# Side-chain swaps in a nanobody against an oomycete esterase-domain protein

The target was an SGNH hydrolase-type esterase domain-containing protein from Oomycota.

Target sequence: MFANVVVAIRLYLALLWWKICGFLLYVMHVKSLKPANQYLHKAVIIGDDFAAGIGDYITIGNAGGIAQYLSPIIAQSDKVRHRWEIINAGVPGSTSADWLLNAARQNYKNVFSSRSMGDAEIVIVILGSVELRDPKASTFEVKKNLASLCDTLRKKGKKVCLATVASATPLASDTETIPLNTALEEFCKSTSTEEIPVVLGPRLDTYAFRRENSLAYDRFHFNSSGYKLLARNTADFLIPMMTAIEWSTWKKQLNQVEYDKALYD

Starting nanobody, numbered sequentially along the chain: QVQLVESGGGLVQAGGSLRLSCVVSGSSLSDYVPGWYRQAPGKQRELVAAIPDEDNIDYVDSVKGRFTISKDNAKKTVYLQMNSLKPEDTADYFCNLLHPRLPNFHVWGQGTQVTVSS

Modelled complex:
């Protein structure tokens, strides 16, 4: 048996260190970028180990995990014309209950009350897969908590991209994971509106992630290749949301008319 | 330098039609968000129509169903087809390019007068 507790503690401490470094670099970067006049939007990735990028150690930090791979995909997209900051706020080991508004661990408040992340317009939720490794975990409670989290986010006007929950093993489907993901899909379809969508996004339970995926040595977490695939899948769901937000931004500018005959100067 | 030249304005009877053209020089039309604005005497300039995205077109409510904005990237031209004109449509009409990435940055034409008589 591996010393998984010791490895988890070391990974958590490394993640904390990278978050501190990422915050310091963000402060320095914002200071140097204050004169920029370009449209800037934010998207934040919340959840557990898969949000944080566990299994891909070179991507630990606010720019780590799938954010590292997602940012260039968005920047190079022909359809996305504004700048988008993609922020990794995954908390390894966190449960769906830990992200509820009144949870003791304050994960929600640490993100959405912060100055750097609280104004994010899109929230990507990757949560539940690690929690369900505990045989005592309840898929009904996970679904209830994810639905409650999405409702809280939508009350704040956030557009939500909700990932499905992966099975605990790479080659087997948990009989409860399929009904859970079906219930999440039904929730998204019944709850989503054009103005405040909640979309069932990247599907961690698909065969591409569970059979031919580049899994980490524990055959549960992804390696770099798995997180690259996740980023490509996630982008397909983000880009329509991003273009809608960009449209709303331009619509406001179109209604604020300023005469600029000095363009020739 | 980006320059815009409007044409097609004039005097027309109520219920008539006009087609405004705006020719862009010094840049590609596809790099911008094109639109038409109008300004009546003593009033603020207002948006009439815009094409923020190829699949998204926006009109002010008072012209919906009567006016059609279009563009031709190859000819670097933005059009405004105005049908069923009313006297309240009388204004100076301005072609505009909104910069897609710089907030509050517009390129303006010099305008073309449209007068709708009753």
């Amino acid at each position: 048996m591996f010393a998984n507790v010791v490895v988890a503690i070391r990974l958590y401490l490394a993640l904390l260190w990278w978050k501190i470094c990422g915050f310091l670099l963000y402060v320095m970067h914002v200071k140097s970028l204050k004169p920029a006049n370009q449209y800037l939007h934010k998207a934040v990735i919340i959840g557990d180990d898969f949000a944080a990028g566990i299994g891909d150690y070179i991507t630990i930090g606010n720019a780590g995990g799938i954010a590292q791979y997602l940012s260039p995909i968005i920047a190079q997209s022909d359809k996305v014309r504004h700048r988008w900051e993609i922020i990794n706020a995954g908390v390894p080991g966190s449960t769906s209950a830990d992200w509820l508004l009144n949870a003791a661990r304050q994960n929600y408040k640490n993100v959405f009350s912060s100055r750097s992340m609280g104004d994010a317009e899109i929230v990507i939720v990757i949560l539940g897969s690690v929690e369900l490794r505990d045989p005592k975990a309840s898929t009904f409670e996970v679904k209830k908590n994810l639905a409650s989290l999405c409702d809280t986010l939508r009350k704040k006007g956030k557009k939500v991209c909700l990932a499905t929950v992966a099975s605990a093993t790479p080659l087997a489907s948990d009989t409860e994971t399929i009904p859970l993901n079906t219930a999440l899909e039904e929730f998204c379809k019944s709850t989503s509106t054009e103005e405040i969508p909640v979309v069932l996004g990247p599907r961690l339970d698909t065969y591409a992630f569970r059979r031919e995926n580049s899994l980490a040595y524990d055959r549960f977490h992804f390696n770099s290749s798995g997180y690259k695939l996740l980023a490509r899948n996630t982008a397909d769901f983000l880009i329509p949301m991003m273009t809608a937000i960009e449209w709303s931004t331009w619509k406001k500018q179109l209604n604020q008319v300023e005469y600029d005959k000095a363009l020739y100067d | 330098q980006v320059q815009l030249v409007e044409s097609g304005g004039g005097l027309v009877q109520a219920g008539g039609s006009l087609r405004l053209s705006c020719v862009v020089s010094g840049s590609s039309l596809s790099d911008y968000v094109p639109g038409w604005y109008r300004q009546a005497p003593g009033k603020q300039r207002e948006l009439v129509a815009a094409i923020p995205d190829e699949d998204n077109i926006d009109y002010v409510d008072s012209v919906k169903g009567r006016f059609t904005i279009s563009k031709d990237n190859a000819k670097k031209t933005v059009y405004l087809q105005m049908n069923s004109l009313k006297p309240e449509d009388t204004a100076d009409y301005f072609c505009n390019l909104l910069h897609p990435r710089l907030p509050n940055f517009h390129v303006w034409g010099q305008g073309t007068q449209v007068t709708v008589s009753s």

All structures and outcomes were computed predictions, and none was tested experimentally.

## 1. Pro100Met

Binder Pro100, in CDR3, lay against target Arg81 and Trp250, with backbone hydrogen bonds to His82 and Trp250. Methionine was predicted to boost binding greatly, and this variant became the parent sequence. The contacts were unchanged and did not explain the gain, though a longer, flexible side chain may have fitted the tryptophan more closely.

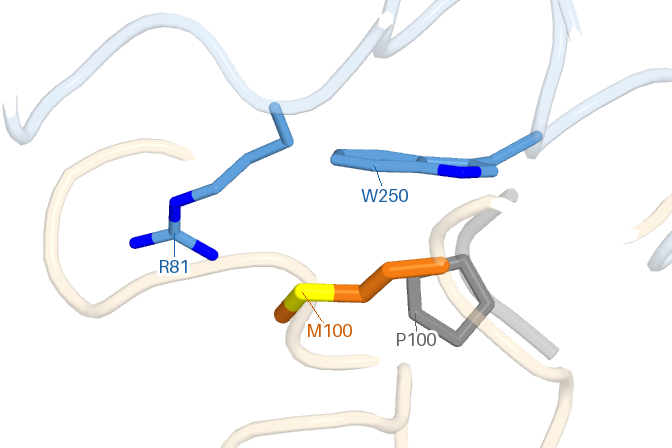
Pro100Met beside target Arg81 and Trp250, with the old side chain gray, the new one orange and target residues blue. Only one of the repeated predictions is pictured each time, with dashes for its possible hydrogen bonds; the discussion ignores those that don't recur across predictions.

## 2. Asn56Tyr + His106Arg

Binder Asn56 (CDR2) contacted target Trp247, while binder His106 (CDR3) only grazed target Gln253. The pair was expected to help and was carried forward. Tyr56 rested on Thr243 and Trp247 and hydrogen-bonded to Thr243 and the Ala244 backbone. Arg106 formed a hydrogen bond to the Gln253 backbone and a salt bridge with target Asp260. Longer reach plausibly contributed, but neither swap could be credited alone.

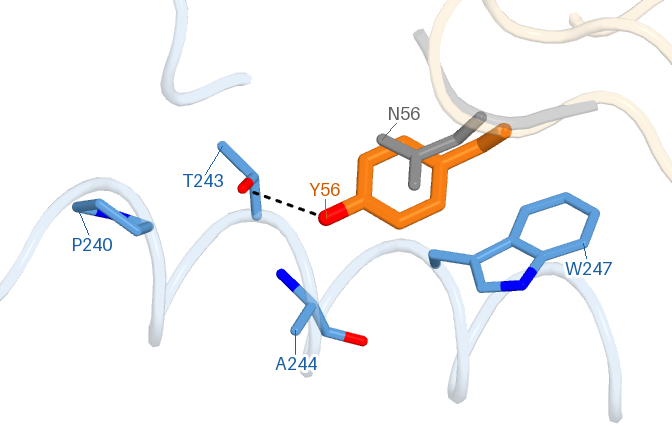
Asn56Tyr with target Pro240, Thr243, Ala244 and Trp247.

## 3. Tyr56Val + Leu102Phe

Binder Tyr56 engaged target Thr243, Ala244 and Trp247, and binder Leu102 (CDR3) touched target Gln38. The calculation had no clear preference, so the parent sequence stayed. Val56 retained only Trp247, while Phe102 added target Asn37. Either the tyrosine's hydrogen bonds were dispensable or the phenylalanine offset their loss.

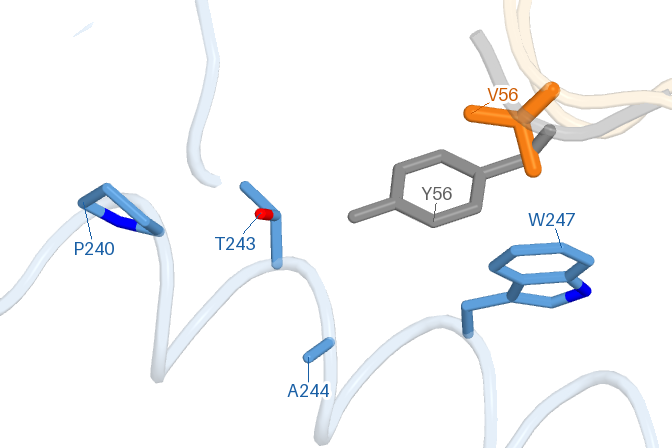
Tyr56Val with target Pro240, Thr243, Ala244 and Trp247.

## 4. Ala50Met

Binder Ala50, in CDR2, sat against target Leu254. The swap was predicted to be harmless but unhelpful, and was not kept. Met50 also reached target Lys251, and binder Arg101 gained a hydrogen bond to the target Arg81 backbone. Binder Tyr56 lost its bond to Ala244, so gains and losses may have cancelled.

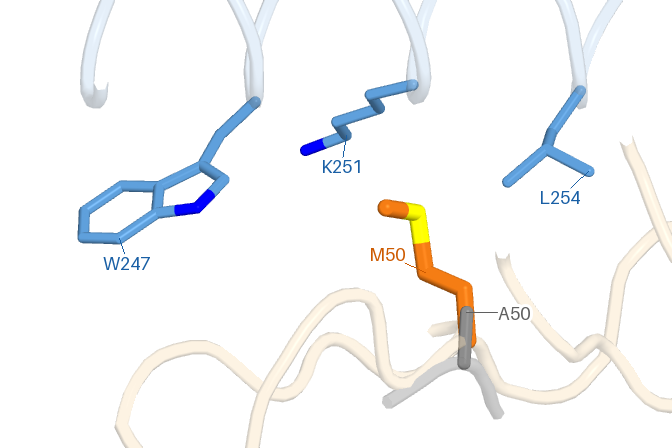
Ala50Met with target Trp247, Lys251 and Leu254.

## 5. Val107Phe

Binder Val107, in CDR3, had no persistent contact with the target. By the model, the variant was about as likely to bind as the parent sequence, which was retained. Phe107 found no lasting partner either, suggesting that this position lay outside the interface.

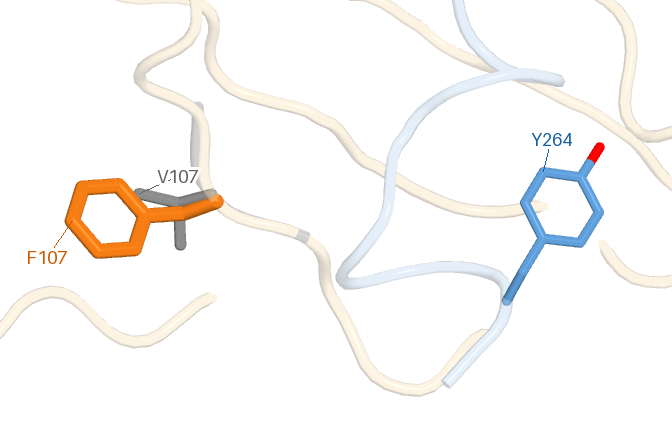
Val107Phe with target Tyr264.

## 6. Pro52Ala

Binder Pro52, in CDR2, rested against target Trp247 and Trp250. The calculation favored alanine, which entered the parent sequence. Ala52 touched the same tryptophans, and binder Asp58 traded a salt bridge with target Lys251 for simple contact. These changes offered no clear explanation, but removing the rigid proline ring may have let the loop settle more comfortably.

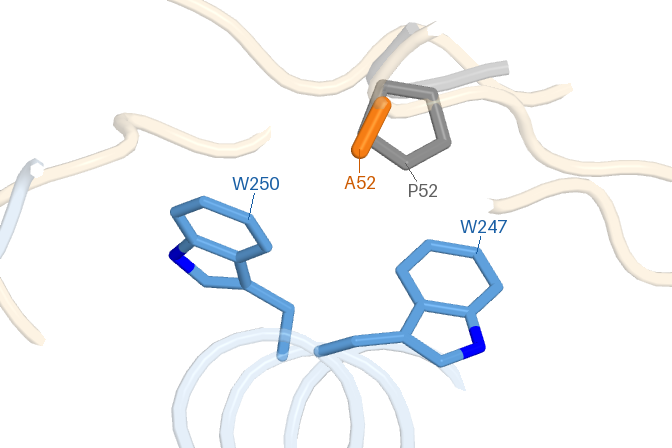
Pro52Ala with target Trp247 and Trp250.

## 7. Asn104Arg + Arg106His

Both positions lay in CDR3: binder Asn104 hydrogen-bonded through its backbone to target Gln253, and binder Arg106 bonded to that glutamine's backbone. The pair was expected neither to help nor to hurt, and was dropped. Arg104 preserved the bond, as a main-chain interaction would allow, while His106 only brushed Gln253. Arginine at 106 therefore seemed nonessential, unless Arg104 compensated.

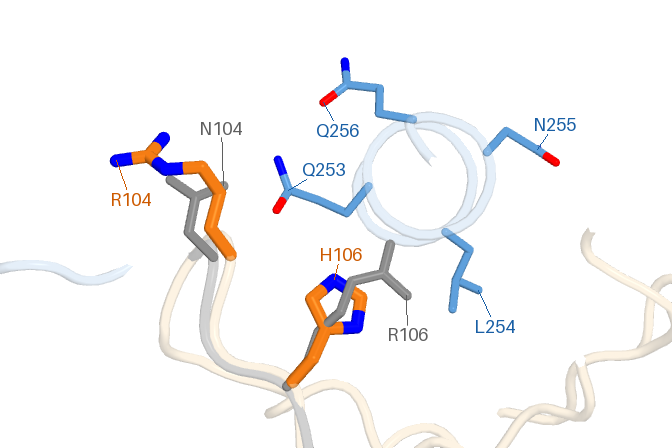
Asn104Arg + Arg106His with target Gln253, Leu254, Asn255 and Gln256.

## 8. Leu102Ile

Binder Leu102 now only skimmed target Asn37, Gln38 and Tyr39. Predicted binding was essentially unchanged, and leucine remained. Ile102 made similarly faint contact with Asn37 and Tyr39, so side-chain shape probably mattered little at this edge.

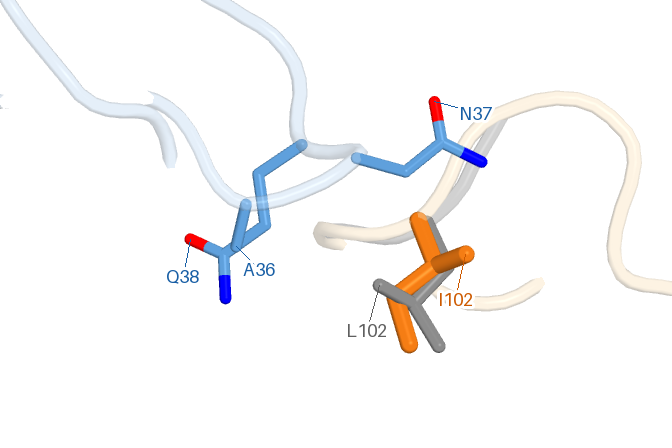
Leu102Ile with target Ala36, Asn37 and Gln38.

## 9. Val33Glu + Pro103Tyr

Binder Val33 (CDR1) lay against target Trp250, and binder Pro103 (CDR3) against target Gln38 and Tyr39. Together the swaps were predicted to diminish binding sharply, and they were discarded. Glu33 nevertheless gained a salt bridge with target Arg81 and a hydrogen bond to Trp250, while Tyr103 added a backbone-to-backbone bond with target Asn37. Elsewhere, binder Tyr56 lost Ala244 and binder Asp58 lost Trp247. Burying a charge beside Trp250 may have cost more than the new bonds returned, although the bulky tyrosine could also have been responsible.

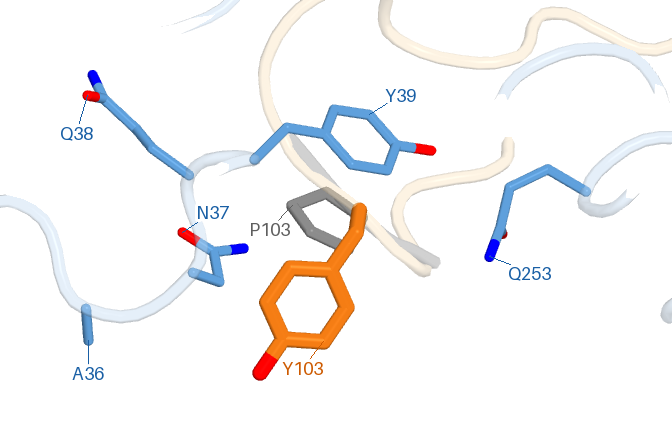
Pro103Tyr with target Ala36, Asn37, Gln38, Tyr39 and Gln253.

## 10. Leu98Arg

Binder Leu98, in CDR3, nestled among target Trp250, Gln253 and Leu254. This variant was less likely to bind, by the model, and the parent sequence stood. Arg98 hydrogen-bonded to the backbones of Gln253 and Gln256 but lost Trp250, and binder Asn104 and Arg106 lost their bonds to Gln253. A charged side chain apparently suited this largely nonpolar spot poorly and disturbed its neighbors.

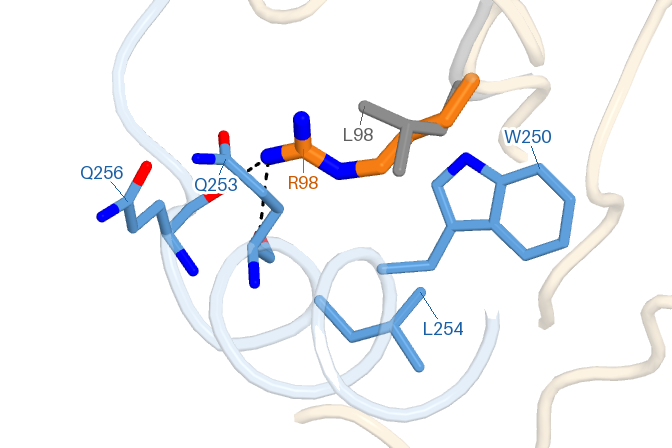
Leu98Arg with target Trp250, Gln253, Leu254 and Gln256.

## 11. Pro103Ser

Binder Pro103 contacted target Gln38 and Tyr39. Serine was predicted to make little difference and was not adopted. Ser103 kept Tyr39 and gained a backbone-to-backbone bond with Asn37, plausibly using the amide hydrogen that proline lacks. Losing Gln38 and the bond from binder Asn104 to target Gln253 may have offset this.

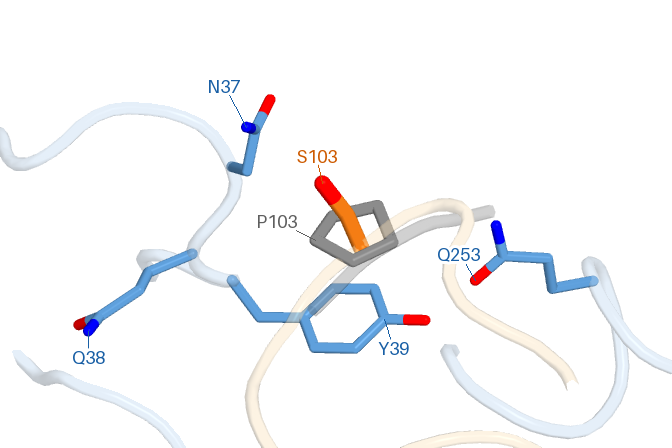
Pro103Ser with target Asn37, Gln38, Tyr39 and Gln253.

## 12. Ala52Ser + Ile57Trp

In CDR2, binder Ala52 touched target Trp247 and Trp250, while binder Ile57 scarcely reached Trp247. The calculation neither favored nor disfavored the pair, leaving the parent sequence in place. Ser52, still small, kept both tryptophans, and Trp57 remained peripheral. Binder Asp53 and Asp58 formed salt bridges with target Arg81 and Lys251, respectively, but Asp58 lost its packing, perhaps an even exchange.

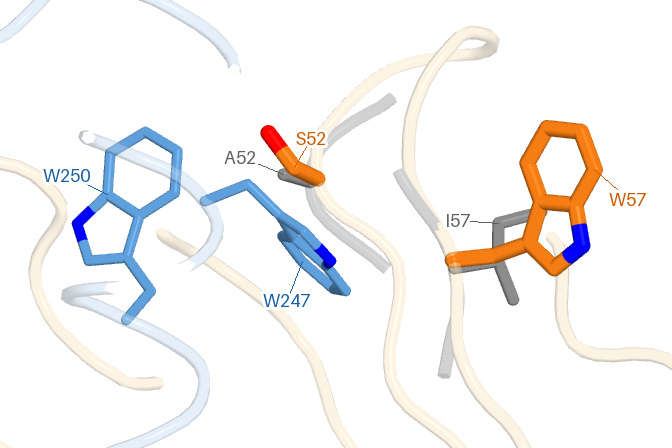
Ala52Ser + Ile57Trp with target Trp247 and Trp250.

## 13. Leu102Lys

Binder Leu102 had only glancing contact with target Asn37, Gln38 and Tyr39. Lysine was predicted to be harmless, without benefit, and was left out. Lys102 just grazed Asn37 and Tyr39, and its charge was probably tolerated because it could stay in solvent.

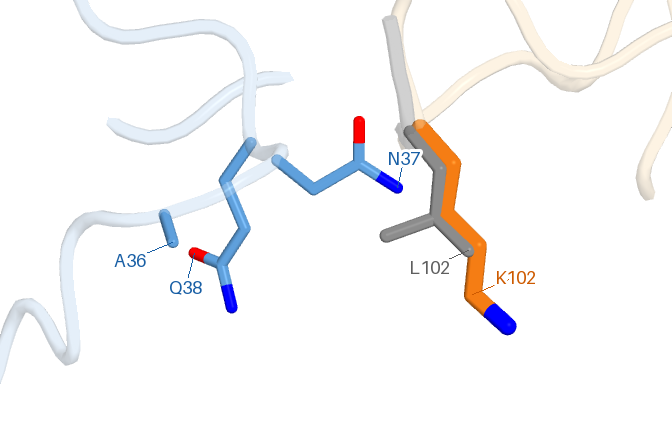
Leu102Lys with target Ala36, Asn37 and Gln38.

## 14. Asp58Phe

Binder Asp58, in CDR2, leaned on target Trp247 and Lys251. The model rated the variant about as likely to bind, so aspartate stayed. Phe58 kept Trp247 but lost Lys251, suggesting that neither a negative charge nor an aromatic ring was decisive here.

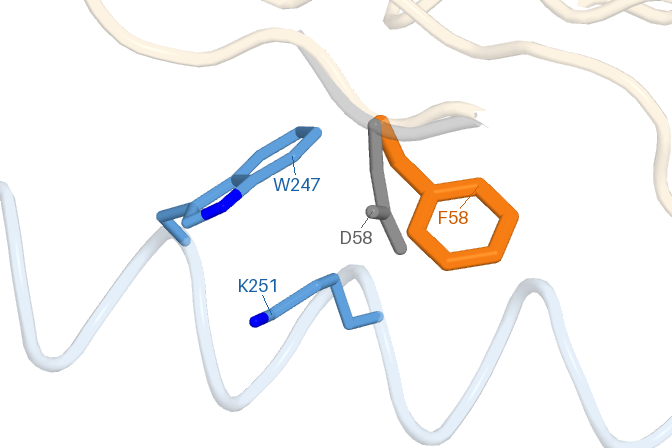
Asp58Phe with target Trp247 and Lys251.

## 15. Pro103Val

Binder Pro103 again began against target Gln38 and Tyr39. No appreciable change in binding was predicted, and the parent sequence was retained. Val103 kept both contacts and added packing and a backbone bond with Asn37, while binder Asn104 lost its bond to target Gln253. As with serine, the loop seemed to exchange one anchor for another.

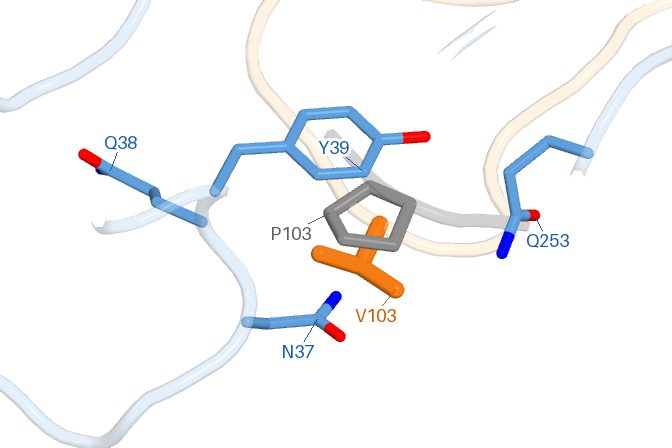
Pro103Val with target Asn37, Gln38, Tyr39 and Gln253.

## The final design

The best design carried Pro52Ala + Asn56Tyr + Pro100Met + His106Arg. The calculation favored it strongly over the starting nanobody and modelled its interface with confidence.

Final sequence: QVQLVESGGGLVQAGGSLRLSCVVSGSSLSDYVPGWYRQAPGKQRELVAAIADEDYIDYVDSVKGRFTISKDNAKKTVYLQMNSLKPEDTADYFCNLLHMRLPNFRVWGQGTQVTVSS

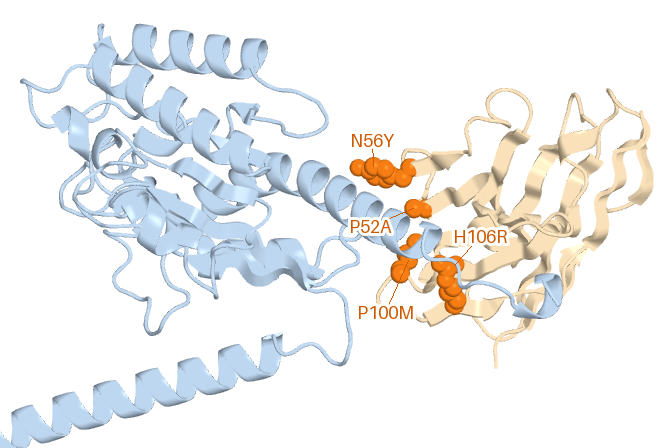
The final complex, with the target pale blue, the binder pale orange and side chains that differ from the start as orange spheres.

## What the target wants from a binder

The predictions favored nonpolar coverage of the target's helical face at Trp247, Trp250 and Leu254. On the binder, this meant methionine rather than proline at 100, leucine at 98 and a small residue such as alanine at 52, alongside Val33 and Ala50. Tyr56 and Arg106 were favored as a pair, though neither proved indispensable. Hydrogen bonds involving backbone atoms tied binder Tyr37 to target Leu254, Met100 to His82 and Trp250, Arg101 to Tyr39, and Asn104 and Arg106 to Gln253.

Binder positions 50, 58, 102 and 107 accepted other side chains without predicted gain, as did 103 with serine or valine. The predictions argued against arginine at 98 and against Glu33 combined with Tyr103. In both cases, new polar bonds failed to rescue a variant that put a charge where a nonpolar side chain had met Trp250.